Fitting a minibinder to a Sphingobacterium peptidase

An exposed strand edge offers backbone hydrogen bonds, but water already satisfies them. A binder has to replace that water with well-aligned partners while accommodating the oily and charged side chains nearby. That is the problem posed by this site on an S24/S26 family peptidase from Sphingobacterium, where strands flank a helix.

The target sequence is: MQNAKSKEGTLLVKNNVFFKEVKTLLDIGNDVSFRIKGNSMLPFLSNGNKVLIRRATKEDLKYGKIILAKSDFGYVLHRLVWKNSRWIWLAGDNNLVQLEKIDIKNILGYVVSAESEDKKIDVDSYSHKFFSFIWFILRPIRLVIHYITKIIKSK

The starting binder, 71 residues long, is: DYVALAVNGDDEDVILETKASKEQLENFIKGLLRDSGEPDAKVEFYKKEKNSLYFKVTFPDGTVVPLRLKQ

Predicted structure:
Amino acid sequence: MQNAKSKEGTLLVKNNVFFKEVKTLLDIGNDVSFRIKGNSMLPFLSNGNKVLIRRATKEDLKYGKIILAKSDFGYVLHRLVWKNSRWIWLAGDNNLVQLEKIDIKNILGYVVSAESEDKKIDVDSYSHKFFSFIWFILRPIRLVIHYITKIIKSK
Amino acid sequence: DYVALAVNGDDEDVILETKASKEQLENFIKGLLRDSGEPDAKVEFYKKEKNSLYFKVTFPDGTVVPLRLKQ
Repeated sequence: MQNAKSKEGTLLVKNNVFFKEVKTLLDIGNDVSFRIKGNSMLPFLSNGNKVLIRRATKEDLKYGKIILAKSDFGYVLHRLVWKNSRWIWLAGDNNLVQLEKIDIKNILGYVVSAESEDKKIDVDSYSHKFFSFIWFILRPIRLVIHYITKIIKSK
Repeated sequence: DYVALAVNGDDEDVILETKASKEQLENFIKGLLRDSGEPDAKVEFYKKEKNSLYFKVTFPDGTVVPLRLKQ
């Protein structure tokens, strides 16, 4: 584990350390808001968007919710696309193939609301749910387009 | 791979917003430092301004990093 370090007034903390402590706050009942890093939820959320996370109960684990969870490869903030009594399957909106199978006990929480530059992103609206569902179903087409584009650019 | 937690000059980054007590937020910062291999860093609350709590982290080498967390 690399030490936290001060560089020009900045404290750098690894993601796993940060989210371990976020889980502690969620577990005692505190909603937590922070800015996301990365673009795995494009086009619906982007780097720097602020999200509000709430501890999830089983009733909160509905299709299309955006879930903060610990996977085998680290913490992910991805969309719930399938579930049963023990497992959920998460998909990053910007991913073409990847799904994460997550034990429900490894869920930290779900996104209640989000914002981009102080503009609200209503993640629970019917339009958001509809377009995110369509975007997920289009993965096979998006994958074909990706490979066609890759072939063209490599020439 | 990293979360930058800093308050710089004219622009202050809000790293975290949560309705937690000052003590819970202090413990949050201490936990980050302990698990990052900096158990000897000191955490001091020094200012509350509206919904923001300001802490400073002093490392053994004398470096000071201010942090802002919102309630």

All structures and binding outcomes here are computed predictions, and none has been measured.

At the start, binder Asp1, Val3 and Leu5 form backbone hydrogen bonds with target Asn15, Val13 and Leu11. The binder's second strand runs along target Asp31 to Ser33, and its helix lays Phe28 and Leu32 against the target helix. Every mutation is in the binder, and each mutant is built on and compared with the template, the best design so far.

Gln24Glu is predicted to be harmless, with no clear gain. This helix residue stays against target Ile28 and adds a hydrogen bond to target Asn30, which may be worth little in competition with water. The template is unchanged.

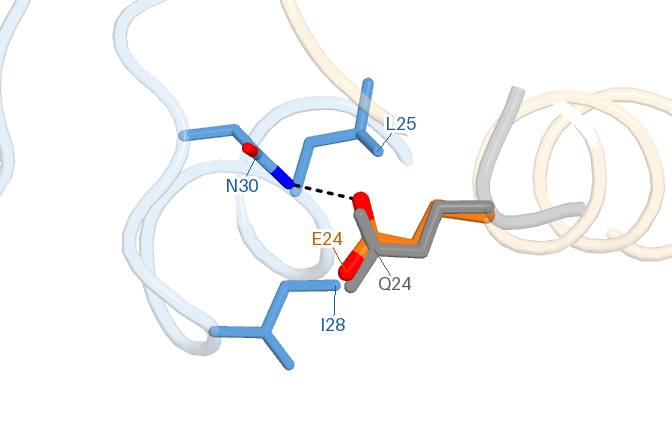
Gln24Glu, with the old side chain in gray, the new one in orange, and target Leu25, Ile28 and Asn30 in blue. These views use one predicted model apiece and draw its polar contacts as dashes; a bond that most other predictions lack is treated as absent in the text.

Ala6Tyr/Lys19His/Ser36Val/Val65Tyr is predicted to be very harmful. Binder Tyr6 reaches target Thr10, and binder Val36 trades target Ala4 for Asn3 and Val17, while loop position 19 stays peripheral. On the binder's fifth strand, Tyr65 loses the valine's fit against target Gly9. The ring may be too bulky there, though no single mutation can be blamed.

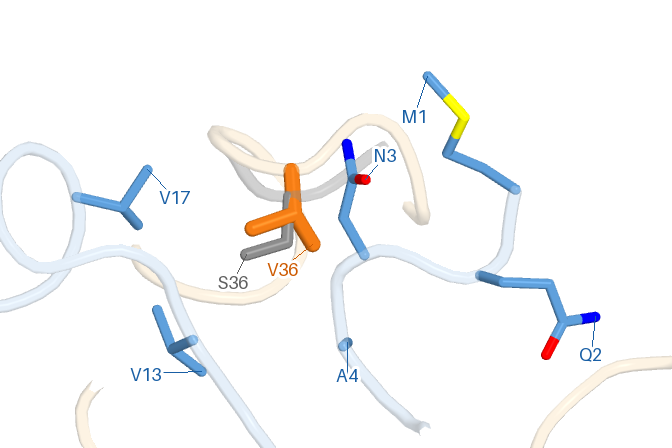
Ser36Val near target Asn3, Ala4, Val13 and Val17.

For Asp1Asn/Phe28Tyr/Leu32Lys, the predicted effect is also very harmful. In the template, binder Phe28 sits among target Phe18, Glu21, Val22 and Leu25, and binder Leu32 covers target Val17 and Phe18. A hydroxyl and a charge would plausibly be costly in this largely oily seam, but the mutant cannot be placed reliably, so its contacts are unknown.

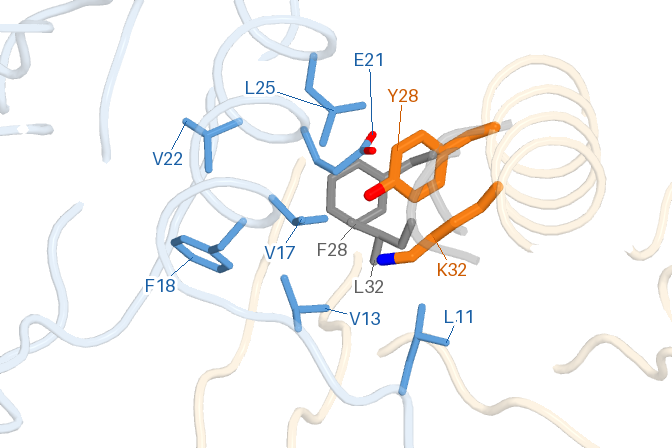
Phe28Tyr and Leu32Lys with target Val17, Phe18, Glu21, Val22 and Leu25.

Ile15Gln/Leu16Ile/Gln24Glu/Pro66Lys is predicted to be helpful and becomes the template. On the second strand, binder Ile16 keeps the leucine's contact with target Val32 and also reaches Phe18. Binder Glu24 again bonds to target Asn30, while binder Gln15 and Lys66 only graze the surface. Better nonpolar packing is a reasonable guess, but only Gln24Glu has been tried alone.

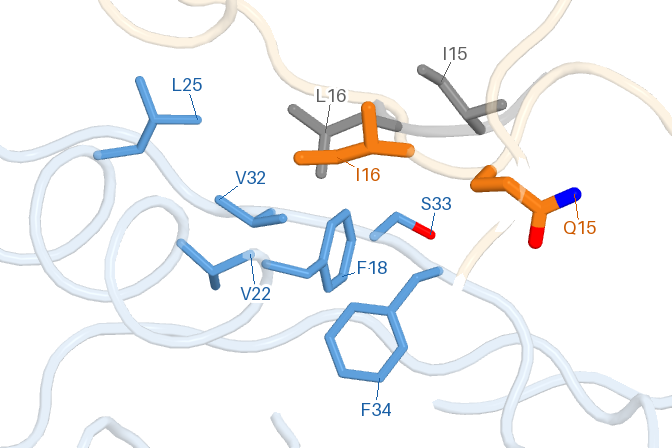
Leu16Ile and Ile15Gln beside target Phe18, Val32, Ser33 and Phe34.

Thr63Glu is predicted to be neutral and is not kept. On the fifth strand, simple contact with target Lys5 becomes a salt bridge. The attraction may only repay the cost of drawing both charges away from water.

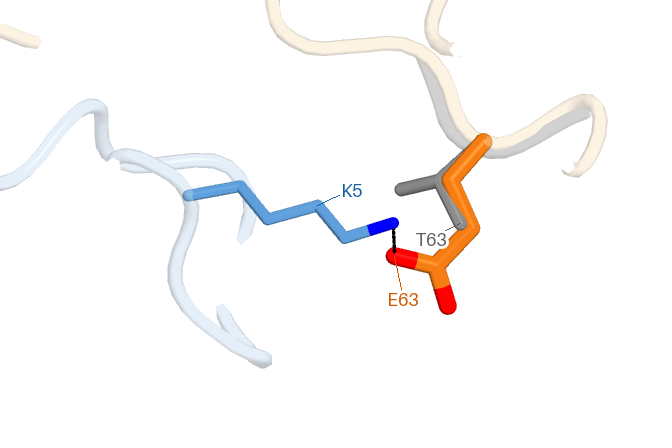
Thr63Glu next to target Lys5.

Asp1Leu/Ala4Leu/Leu33Gln/Ser36Asn comes out as very harmful in the prediction. Binder Leu1 loses the backbone bond to target Asn15, and polar Gln33 in the binder helix all but leaves target Leu11. Binder Leu4 gains contact with target Thr10 and Leu12, and binder Asn36 bonds to the target backbone, but these additions apparently cannot compensate.

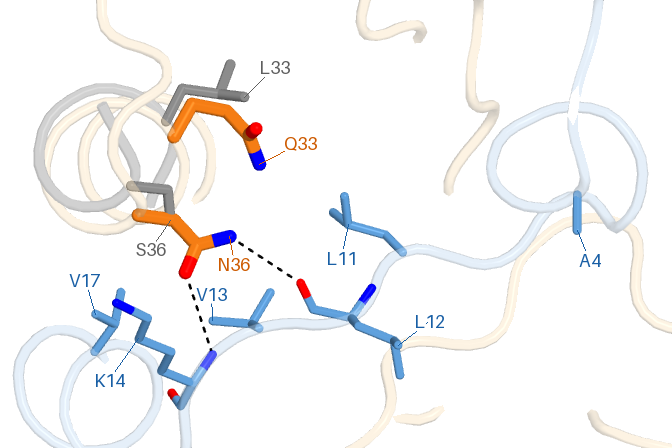
Ser36Asn and Leu33Gln near target Leu11, Leu12, Val13 and Lys14.

Val14Thr is predicted to be harmless but no better, so the template stands. Neither side chain makes lasting contact with the target from this loop.

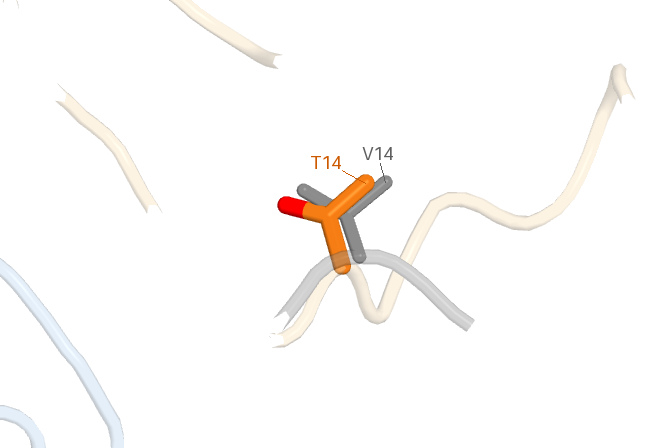
Val14Thr, with no target residue close enough to draw.

With Ala6Gly, predicted binding is about the same, and the mutation is set aside. Removing the methyl group loosens this loop's contact with target Thr10, which suggests that the contact contributes little.

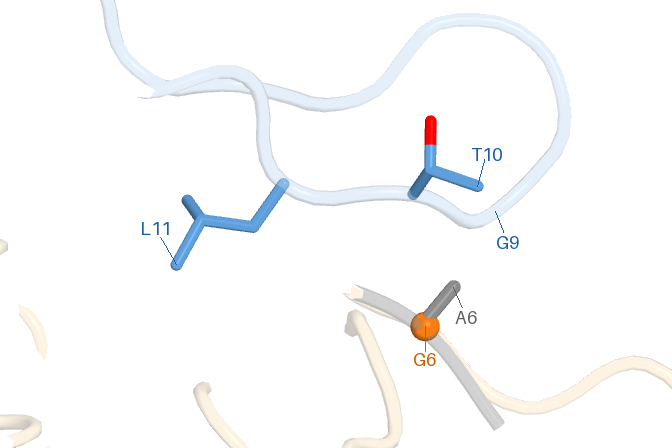
Ala6Gly beside target Gly9, Thr10 and Leu11.

Tyr2Trp/Leu5His/Gly31Arg/Leu67Asp is predicted to be harmful. The binder shifts, and its first strand loses its backbone pairing with the target. Binder Leu5 and Leu67 both rest on target Leu11 in the template, so making them polar may remove an anchor. A new salt bridge from binder Arg31 to target Glu21 does not rescue the mutant.

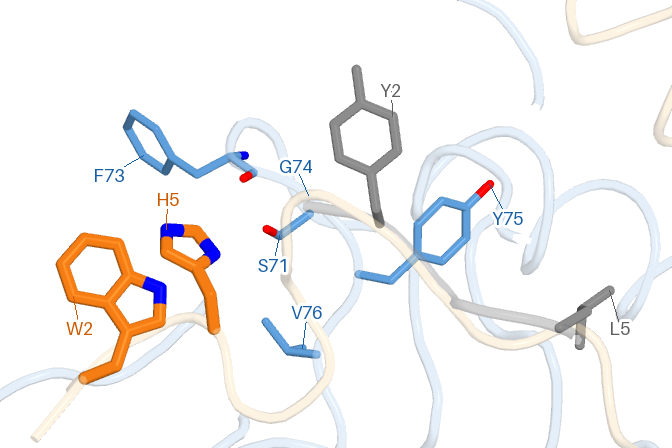
Tyr2Trp and Leu5His near target Phe73, Tyr75 and Val76, with the old binder laid onto the new pose.

Val3Ala/Asp35Ala/Ser36Ile/Val65Ala is likewise predicted to do harm. Binder Ala3 keeps its backbone bond and its contact with target Phe18, and binder Ile36 gains target Asn3 and Val13. However, binder Ala35 gives up the salt bridge to target Lys20, and binder Ala65 no longer covers target Gly9 and Thr10. Those losses may outweigh relief from the like charge of target Glu21 near binder position 35.

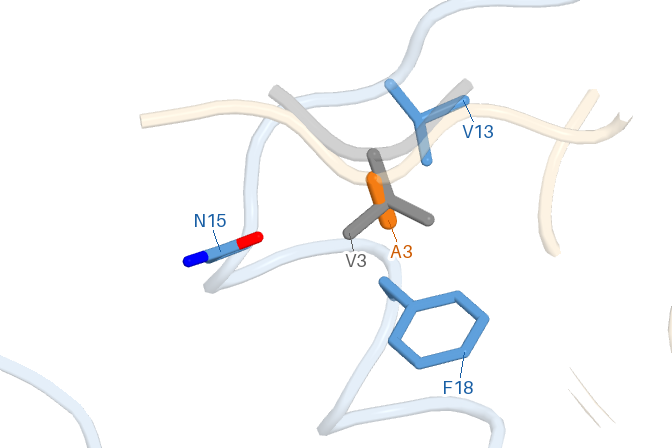
Val3Ala with target Val13, Asn15 and Phe18.

Tyr2Arg/Leu5Ile/Glu17Asp/Glu24Arg is predicted to be very harmful. Where binder Tyr2 lies across target Leu12, Val13 and Lys14, arginine keeps only Val13. The shorter binder Asp17 loses both the backbone bond to target Ser33 and the salt bridge to target Lys50, landing near the negative target Asp31. Binder Gln15 takes over those partners, suggesting that the second strand has slipped. Binder positions 5 and 24 keep their contacts.

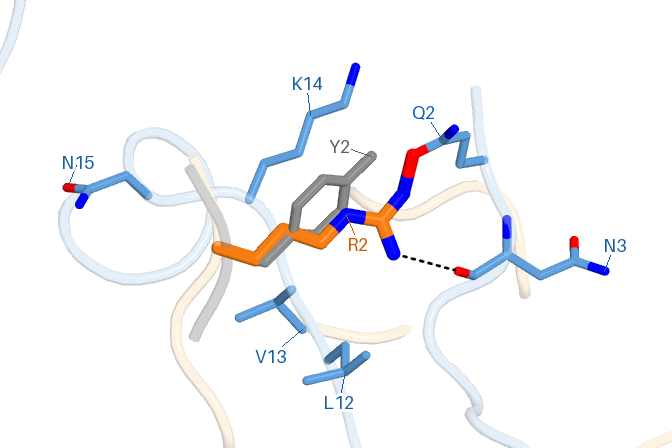
Tyr2Arg near target Leu12, Val13 and Lys14.

Val14Thr/Thr63Glu/Lys70Arg is harmless by prediction but brings no gain, and is not kept. Binder Thr14 and Arg70 stay clear of the target. Salt bridges form from binder Glu63 to target Lys5 and from binder Arg34 to target Glu21, perhaps offset by lost packing on target Thr10.

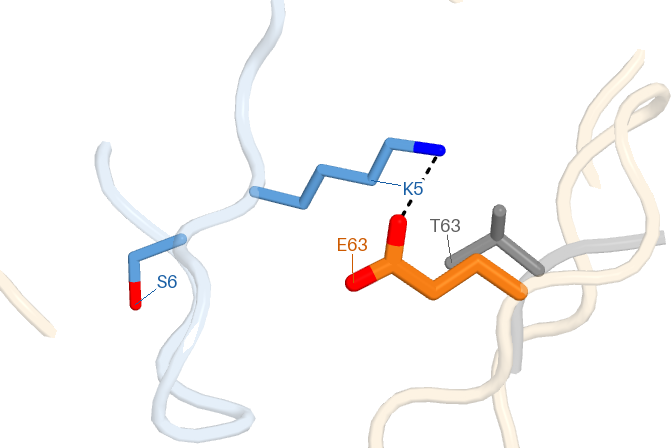
Thr63Glu with target Lys5 and Ser6.

Asp13Thr/Val14Thr/Leu69Phe is predicted to be helpful, and all three mutations enter the template. The loop threonines only brush the target, binder Phe69 makes no lasting contact, and binder Ile16 loses target Val32. The contacts do not explain the gain, which might come from within the binder's own fold.

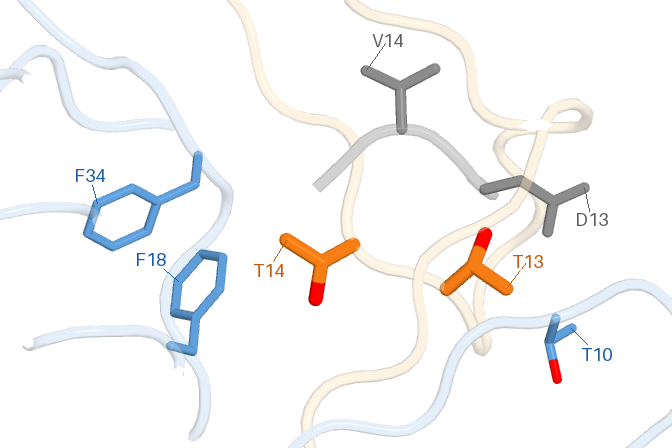
Val14Thr and Asp13Thr near target Thr10, Phe18 and Phe34, with the old binder laid onto the new pose.

On this template, Thr63Glu is again predicted to be neutral and is left out. It keeps the threonine's contact with target Lys5 and adds the same salt bridge, still without evident benefit.

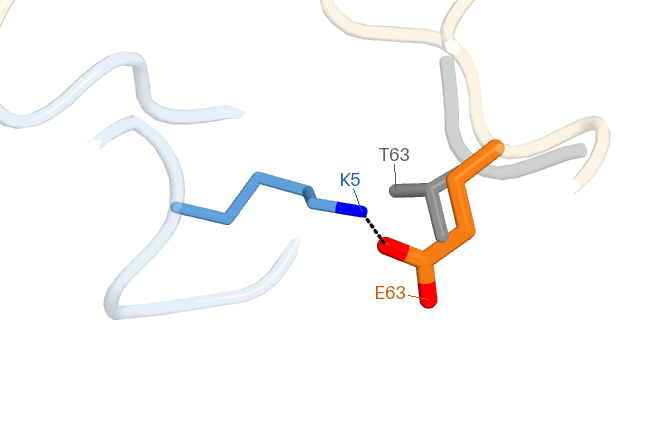
Thr63Glu alongside target Lys5.

Ala6Gly, made on the current template, is predicted to be helpful and is carried forward. The loop gives up target Thr10, while neighboring binder Leu5 gains target Phe18 and binder Val3 loses target Asn15. Glycine's flexibility may let the first strand settle differently. Since the same mutation is neutral on the earlier template, any such benefit seems to depend on the surrounding sequence.

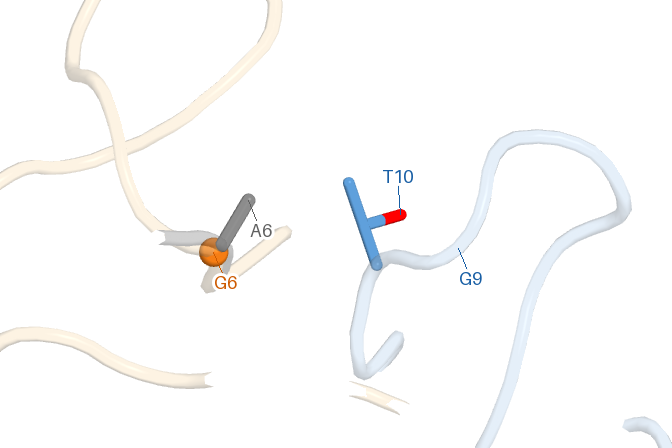
Ala6Gly next to target Gly9 and Thr10.

For Asp11Tyr/Glu17Met/Ser36Leu/Phe59Trp, the predicted effect is harmful. Binder Leu36 now presses on target Ala4, Val13 and Val17, binder Trp59 adds target Leu11, and binder Tyr11 stays out of contact. Binder Met17 keeps the backbone bond to target Ser33 but cannot form the salt bridge to target Lys50, and binder Leu5 comes off target Phe18. Either loss could outweigh the added packing.

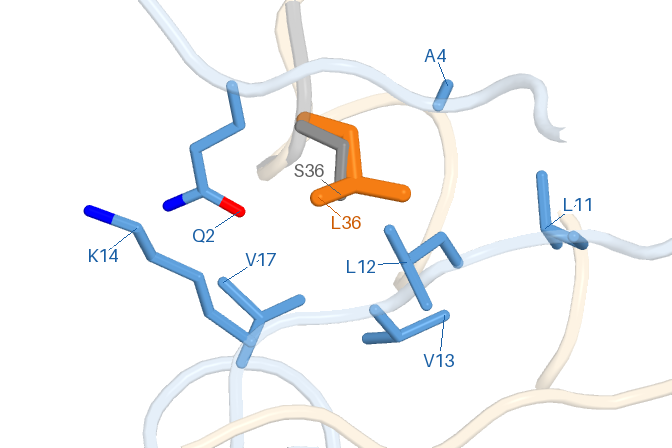
Ser36Leu among target Ala4, Val13 and Val17.

The best design overall carries Ala6Gly/Asp13Thr/Val14Thr/Ile15Gln/Leu16Ile/Gln24Glu/Pro66Lys/Leu69Phe. It is predicted to bind far better than the start, with a confidently modelled interface.

Its sequence is: DYVALGVNGDDETTQIETKASKEELENFIKGLLRDSGEPDAKVEFYKKEKNSLYFKVTFPDGTVVKLRFKQ

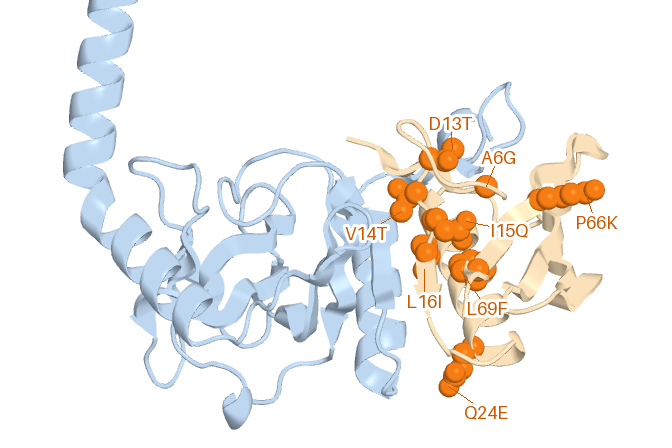
The whole final complex, with the target in pale blue, the binder in pale orange and side chains that differ from the start as orange spheres.

The predictions favor a binder that pairs with the target backbone on both sides of the site, through binder positions 1, 3 and 5 on one side and 17 and 18 on the other. They favor nonpolar side chains in between: binder Val3, Leu5, Ile16 and Phe28 around target Phe18, binder Leu32 on target Val13 and Val17, and binder Val65 and Leu67 on target Leu11. At the rim, the favored design keeps an aromatic Tyr2, a Glu17 long enough to reach target Lys50, and an Asp35 facing target Lys20. Glycine suits binder position 6 in the final context.

What to avoid is less certain, because every harmful mutant combines several mutations. The predictions argue against polar or charged groups in the oily seam and against changes that disturb the strand pairing. Replacements for binder Val65 and larger side chains at binder Ser36 appear only in harmful mutants, and an extra salt bridge to target Lys5 brings no predicted gain.